# Tuning a minibinder against MqsR

Target, the bacterial mRNA interferase MqsR: MDSSKPTYDLANIKKLLCDSSSCHITKTAHIGAAELGYMDQEAIIDAIEEIQEEDFYKSMPSTKKKRLFQDVYHLSHDGNELYIKLQLSVNSKKVVIIQFKEK

Starting design, a 75-residue minibinder: SRRNKKKIQEAARFYARRGLPVEIIAEVYQEAKRRYTSYEDILAFFMKVIYEKAQQQGFDADRLEAELEEALARV

Modelled complex:
């Protein structure tokens, strides 16, 4: 069941992204990003830094882990309408970018 | 510079939307990053090599480059 409230604190997400070792971008997210011209992790993180709380769309359960939720943001950035899905790792030490693609 | 980063983004998106495989685009970008640290140089290398790749893939690379340069002038 999707939720209308974020599972993860956006300020904490952005704080973790200050350290490149605290970010993991999935292959799927890299491919979607590259199709839109975001060619590396730096470019993807730069876009995520522009997300605001009002860009939140929904929090949805992972298809792979029943109790794990993923937050979805919609962001207009550099002429792209972005769908960005992210979560924290199980130990909460990393941000995982699950999807980064055209909305 | 931020302007040069945006030009690389626009160029990559331009070619991707026209069907150039994203794997090729990403490889060209990664090679540019391995060789250069300035985004002016990265952009110049990217534009040269992506033109060559598009030509190898059968695109009208001269026409595409002309269209892209006009778009980049507005970035």
């Amino acid at each position: 069941m999707d939720s209308s409230k974020p599972t993860y604190d956006l300020a904490n997400i952005k704080k973790l992204l200050c350290d490149s070792s605290s970010c993991h971008i999935t292959k799927t997210a890299h491919i979607g990003a590259a199709e839109l011209g975001y060619m590396d992790q730096e470019a993807i993180i730069d876009a995520i830094e522009e997300i605001q709380e009002e860009d939140f769309y929904k929090s949805m359960p992972s298809t792979k882990k029943k109790r794990l939720f993923q937050d979805v943001y919609h962001l207009s950035h550099d002429g792209n309408e972005l769908y960005i899905k992210l979560q924290l790792s199980v130990n909460s030490k990393k941000v995982v970018i699950i999807q980064f693609k055209e909305k | 510079s931020r302007r040069n980063k945006k030009k690389i983004q626009e160029a990559a998106r331009f070619y991707a939307r026209r069907g150039l495989p994203v794997e090729i685009i990403a490889e060209v970008y990664q090679e540019a990053k391995r060789r250069y640290t300035s985004y002016e140089d990265i952009l110049a290398f990217f534009m040269k090599v992506i033109y060559e790749k598009a030509q190898q893939q059968g695109f009208d690379a001269d026409r595409l480059e002309a269209e892209l340069e006009e778009a980049l002038a507005r970035v």

The site on MqsR combined helical residues, including L36 and E42, with loops at G37–D40 and D78–G79. The binder faced it with its first two helices, setting helix 1 across the site and helix 2 against target A34, E35, M39 and D40.

All structures and effects on binding here were computed, not measured. Each mutant was built from and compared with the working design, the best found up to that point. Mutations always refer to the binder.

## Helix 1 and its neighbors

The first mutant, E10->K, replaced a helix 1 glutamate that had no steady target contact. It was predicted to stabilize the complex and became the working design. K10 made no steady contact either, though the charge reversal may have suited this acidic site from a distance.

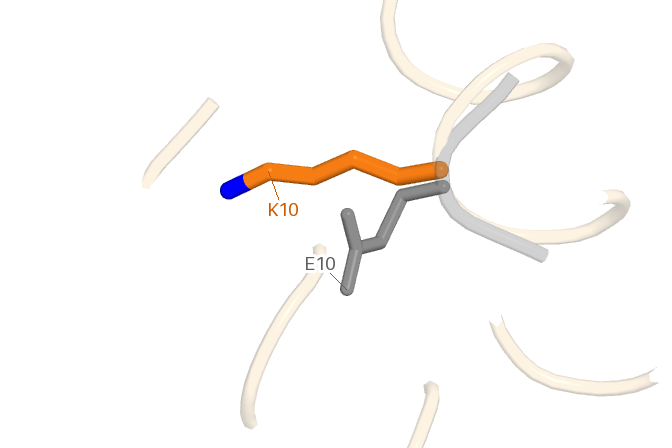
E10->K, with no target residue near enough to draw; in close-ups, old side chains are gray, new ones orange and target residues blue. Each close-up shows one of several predicted models, with close polar atoms joined by dashes; some don't hold up in repeat predictions, and the text doesn't count them.

R13->N + A16->L changed an arginine that lay against target L36 and hydrogen-bonded to N80 and the G79 backbone, plus an alanine resting on target E35. Predicted affinity fell sharply, and no reliable binding pose emerged. Lost reach at 13 or added bulk at 16 could have been responsible.

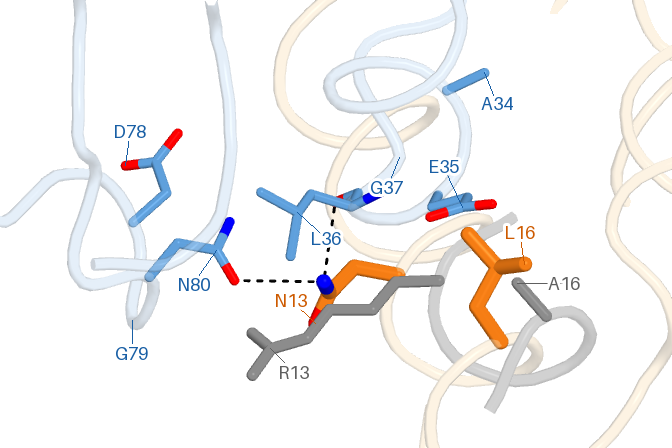
R13->N + A16->L, with target A34–G37 and D78–N80.

In A12->M + A26->Q, the first alanine packed against target M39, while the second, on helix 2, only grazed it. The calculation favored the pair, and both were kept. Both longer side chains packed against M39, plausibly covering its hydrophobic surface better. The pose also shifted: binder K10 formed a salt bridge with target D78, and binder Q9 moved from target G37 and Y38 to A43. Neither mutation could be credited alone.

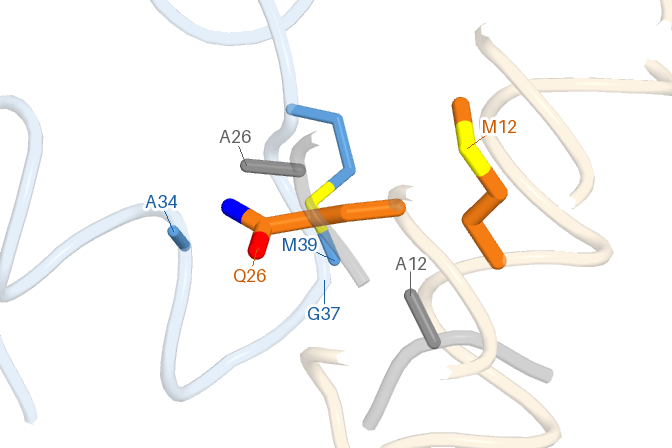
A12->M + A26->Q, with target A34, G37 and M39.

Q9->N + I24->F shortened that glutamine on target A43 and enlarged a helix 2 residue with no steady target contact. This mutant was predicted to boost binding and became the working design. N9 only brushed target G37, A43 and D46, and F24 made no steady contact. Binder K5 gained a salt bridge with target D40, so the benefit may have been indirect.

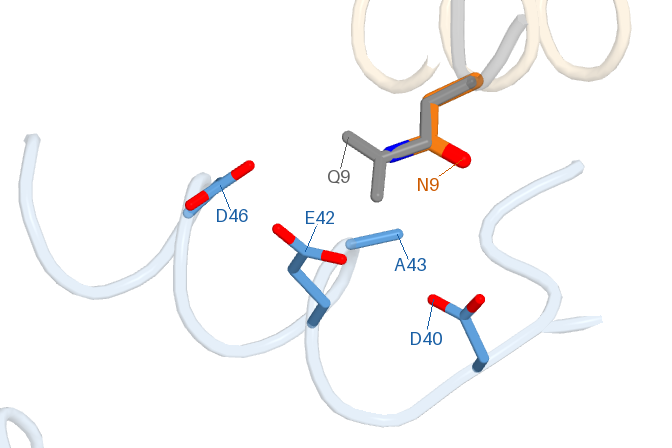
Q9->N, with target D40, E42, A43 and D46.

## Helix 3

A44->E altered a position without steady target contact. Predicted affinity decreased, and the alanine stayed. E44 also lacked contacts, leaving no direct explanation, although extra negative charge might have been unwelcome opposite an acidic site.

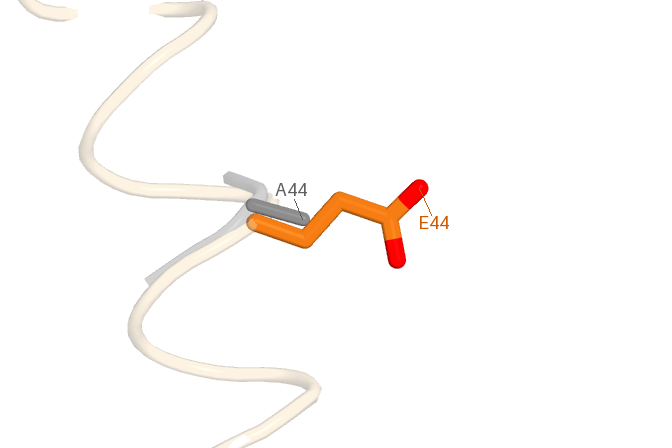
A44->E, with no target residue near enough to draw.

## The face spanning target D40 to D78

K5->L + M12->E replaced the lysine that paired with target D40 and lay against E42, along with the methionine on target M39. The calculation strongly disfavored it. L5 still touched E42 but could not form the salt bridge. E12 stayed on M39, probably a poor setting for a carboxylate, and binder Y29 lost its packing there.

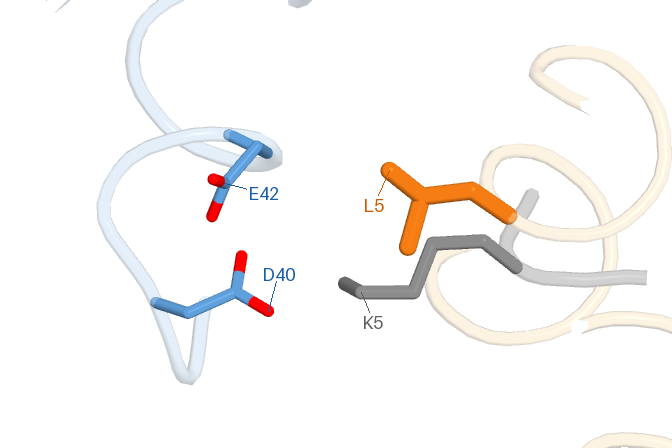
K5->L, with target D40 and E42.

R13->E + R17->M removed two arginines. In the working design, R13 lay against target G37 and Y38 and formed a salt bridge with D78, while R17 hydrogen-bonded to the D78 backbone. The pair was predicted to destabilize the complex greatly. No dependable pose was found, perhaps because an acid now faced D78 and methionine could not donate the hydrogen bond.

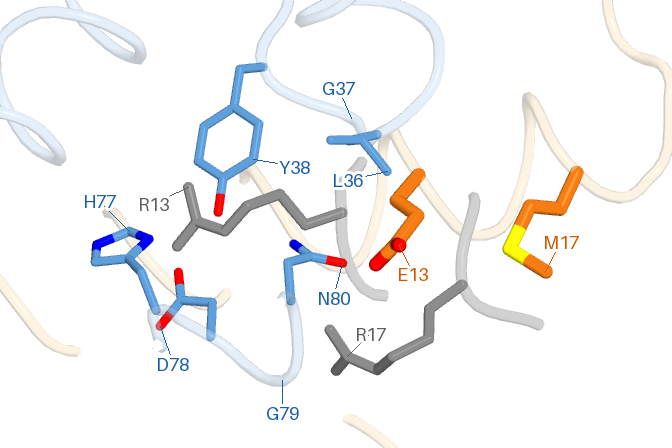
R13->E + R17->M, with target L36–Y38 and H77–N80.

Next, K10->W + A16->T changed the lysine paired with target D78 and the alanine that by now rested on target L36. Predicted affinity dropped steeply. W10 lay against D78 without complementing its charge, and T16 touched G37 as well as L36. The branched threonine may have crowded a close approach, though the lost salt bridge could also have mattered.

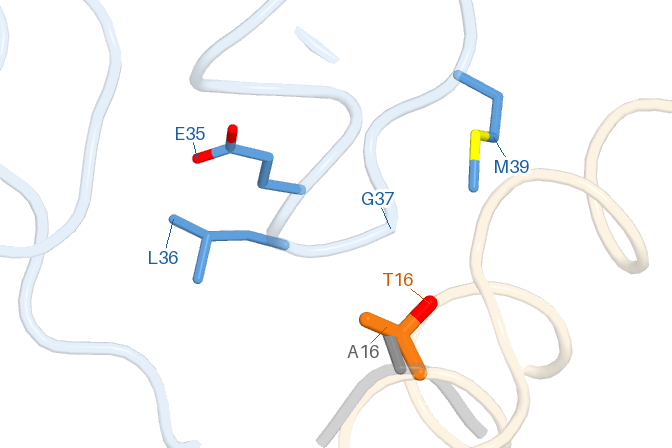
A16->T, with target E35, L36, G37 and M39.

M12->L + R13->V altered the methionine on target M39 and the arginine spanning target G37, Y38 and D78. Predicted binding was essentially unchanged, and the working design was retained. L12 still covered M39, V13 kept G37 and Y38, and binder R17 gained packing against target N80. The salt bridge from position 13 was thus dispensable in this combination, possibly because K10 and R17 still served that loop.

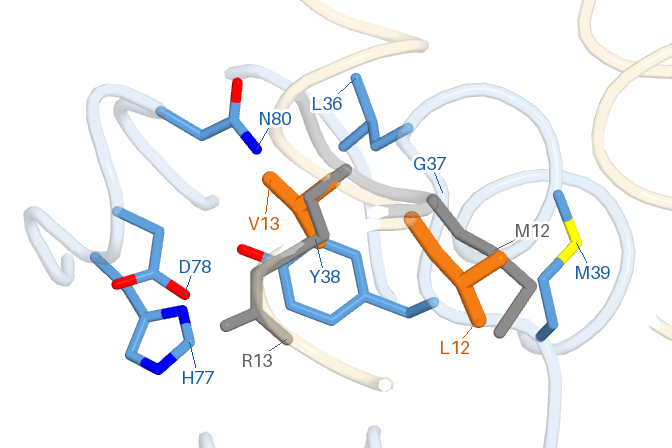
M12->L + R13->V, with target L36–M39, H77, D78 and N80.

## Where helices 1 and 2 met the target

R17->E + Q26->R exchanged the hydrogen-bond donor to the target D78 backbone and the glutamine on target M39. It was predicted to diminish binding greatly. E17 barely reached D78 and G79, and R26 only skimmed A34 and M39. Glutamate cannot donate that bond and may have been repelled by D78, while arginine seemed to fit M39 less well.

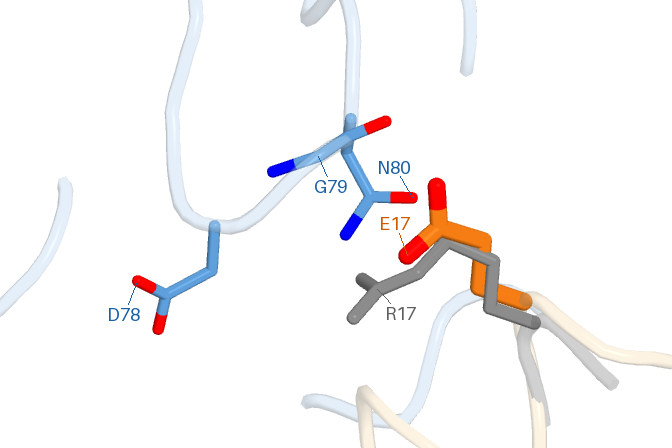
R17->E, with target D78, G79 and N80.

With K10->Y + Q26->V, the residues replaced were a salt-bridge partner of target D78 and, again, the glutamine on target M39. The calculation came out heavily against the pair and gave no trustworthy pose. Losing the charge or shortening the reach toward M39 might each have contributed.

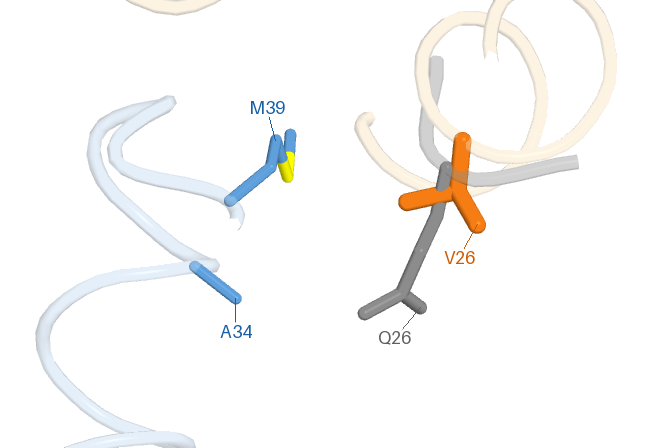
Q26->V, with target A34 and M39.

K5->L + Y15->F revisited the lysine beside target D40 and E42, now with a tyrosine that had no steady target contact. Predicted affinity decreased. L5 again kept E42 and lost the D40 salt bridge, the likelier cause since F15 made no steady contact. The steeper decline with K5->L + M12->E suggested that glutamate at 12 had carried its own cost.

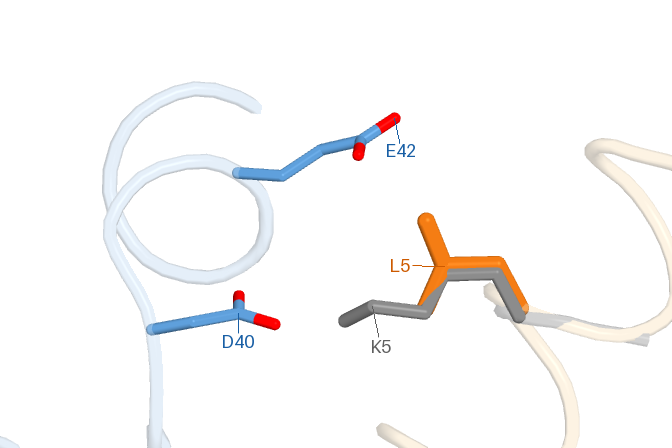
K5->L, with target D40 and E42.

R13->K + A16->V changed the arginine on target G37, Y38 and D78, and the alanine on target L36. The complex was predicted to be much less stable. K13 preserved the arginine's contacts, salt bridge included, while V16 reached G37 as well as L36. This pointed toward crowding at 16, consistent with the leucine and threonine mutants, although that position was never changed alone.

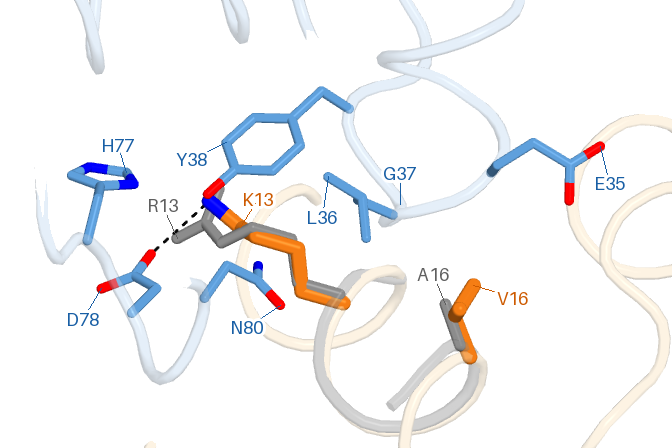
R13->K + A16->V, with target E35–Y38, H77, D78 and N80.

R17->N + Y29->H replaced the arginine bonded to the target D78 backbone and a tyrosine that packed against target M39 and hydrogen-bonded to D40. This mutant was strongly disfavored by the calculation. N17 merely brushed target L36, D78 and N80, H29 had no steady contact, and binder R13 lost its packing on D78. Both replacements were probably too short for their predecessors' roles.

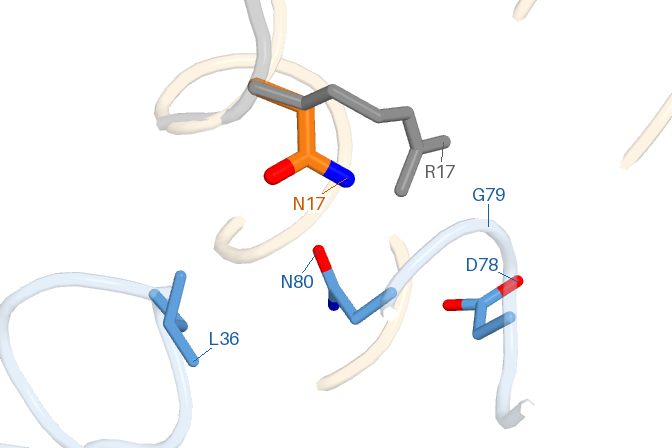
R17->N, with target L36 and D78–N80.

M12->I + V22->R involved the methionine on target M39 and a valine nestled against target A34 and E35. Predicted affinity fell substantially. I12 touched G37 and M39, and R22 hydrogen-bonded to the E35 backbone but left A34. Binder A16 lost target L36, and binder I25 lost M39. The long arginine or the beta-branched isoleucine may have disturbed a snug fit.

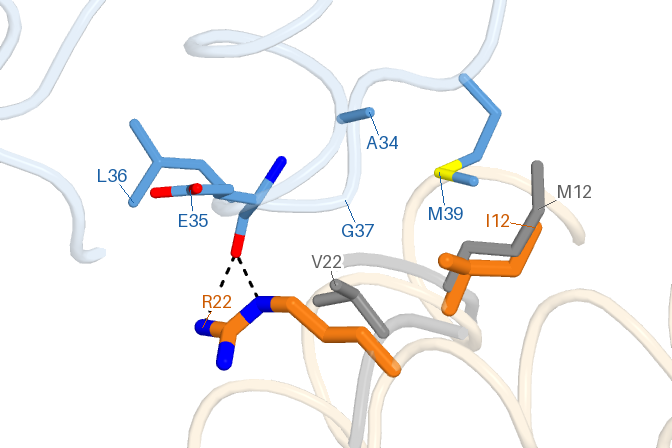
M12->I + V22->R, with target A34–G37 and M39.

R17->N + Y29->K again changed the arginine at the target D78 backbone and the tyrosine on target M39 and D40. It was predicted to diminish binding severely. New salt bridges joined K29 to target D40 and E42, and binder K6 to target D46 and E50. However, N17 only grazed target L36, and binder K5, A16 and V22 lost target D40, L36 and E35, respectively. The new charge pairs apparently could not make up for the lost hydrogen bonds and packing.

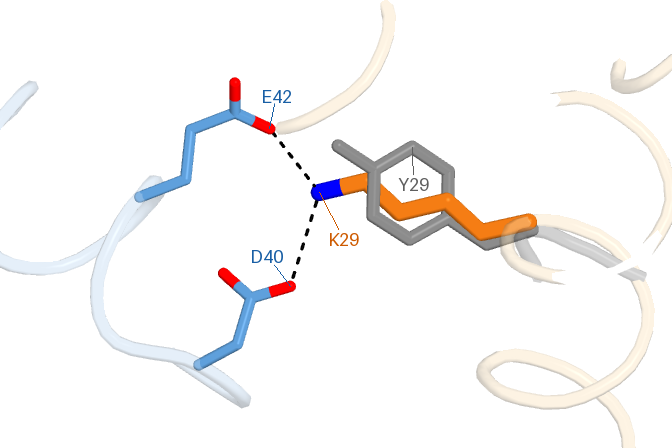
Y29->K, with target D40 and E42 and the old binder laid onto the new pose.

In R17->N + I25->P, the same arginine was changed alongside a helix 2 isoleucine that packed against target M39. A large loss of affinity was predicted, with no credible pose. Proline tends to disrupt helices, but every mutant lacking R17 fared poorly in the calculation, so the two effects could not be separated.

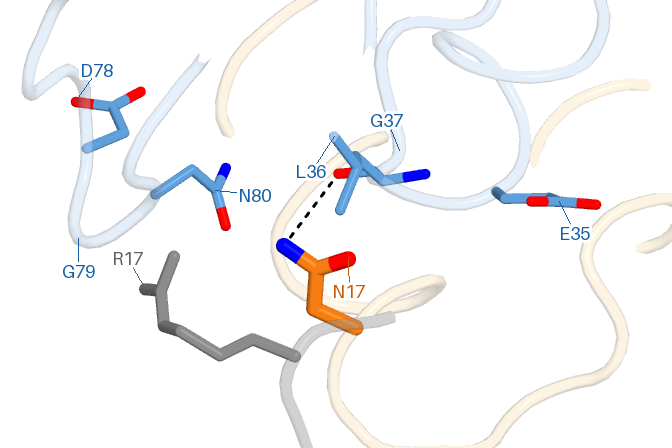
R17->N, with target E35–G37 and D78–N80.

K10->L changed only the lysine paired with target D78. It was predicted to destabilize the complex. L10 scarcely touched D78, supporting the inference that positive charge helped here, in line with the tryptophan and tyrosine mutants.

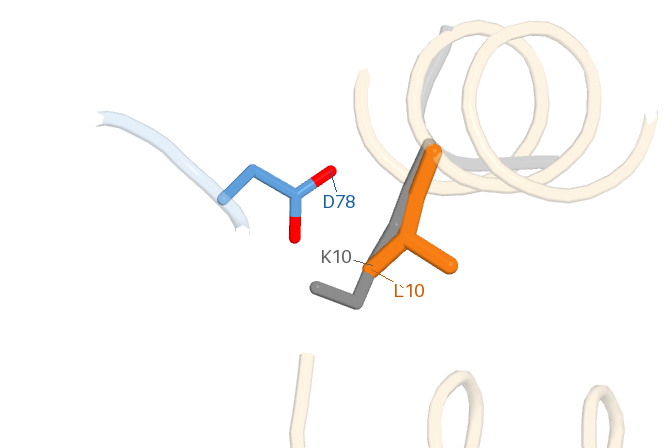
K10->L, with target D78.

## The complete interface

The best design overall carried Q9->N + E10->K + A12->M + I24->F + A26->Q. It was predicted to bind far better than the starting design, with a confidently modelled interface.

Final design: SRRNKKKINKAMRFYARRGLPVEFIQEVYQEAKRRYTSYEDILAFFMKVIYEKAQQQGFDADRLEAELEEALARV

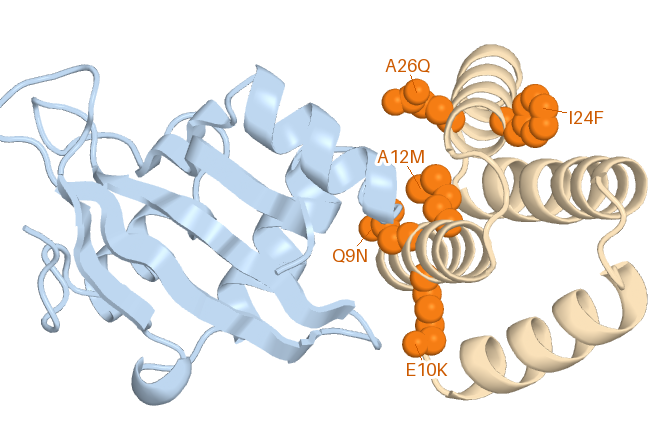
The final complex, with the target pale blue, the binder pale orange and side chains that differ from the start as orange spheres.

The predictions favored a binder that surrounded target M39 with uncharged side chains: M12, I25, Q26 and Y29, whose hydroxyl could also bond to target D40. Leucine at 12 appeared tolerable, at least alongside V13. Compact residues, A16 and V22, were preferred against target A34–L36.

Around this patch, the calculations favored long, positively charged side chains: K5 for target D40, K10 for target D78 and R17 for the D78 backbone. Position 13 lay against target G37 and Y38, where arginine served but its charge did not appear essential.

Though most evidence came from paired mutations, the predictions argued against bulk at 16 or 22, shorter residues at 17 or 29, proline in helix 2, added acidic residues, and new salt bridges gained at the expense of close packing.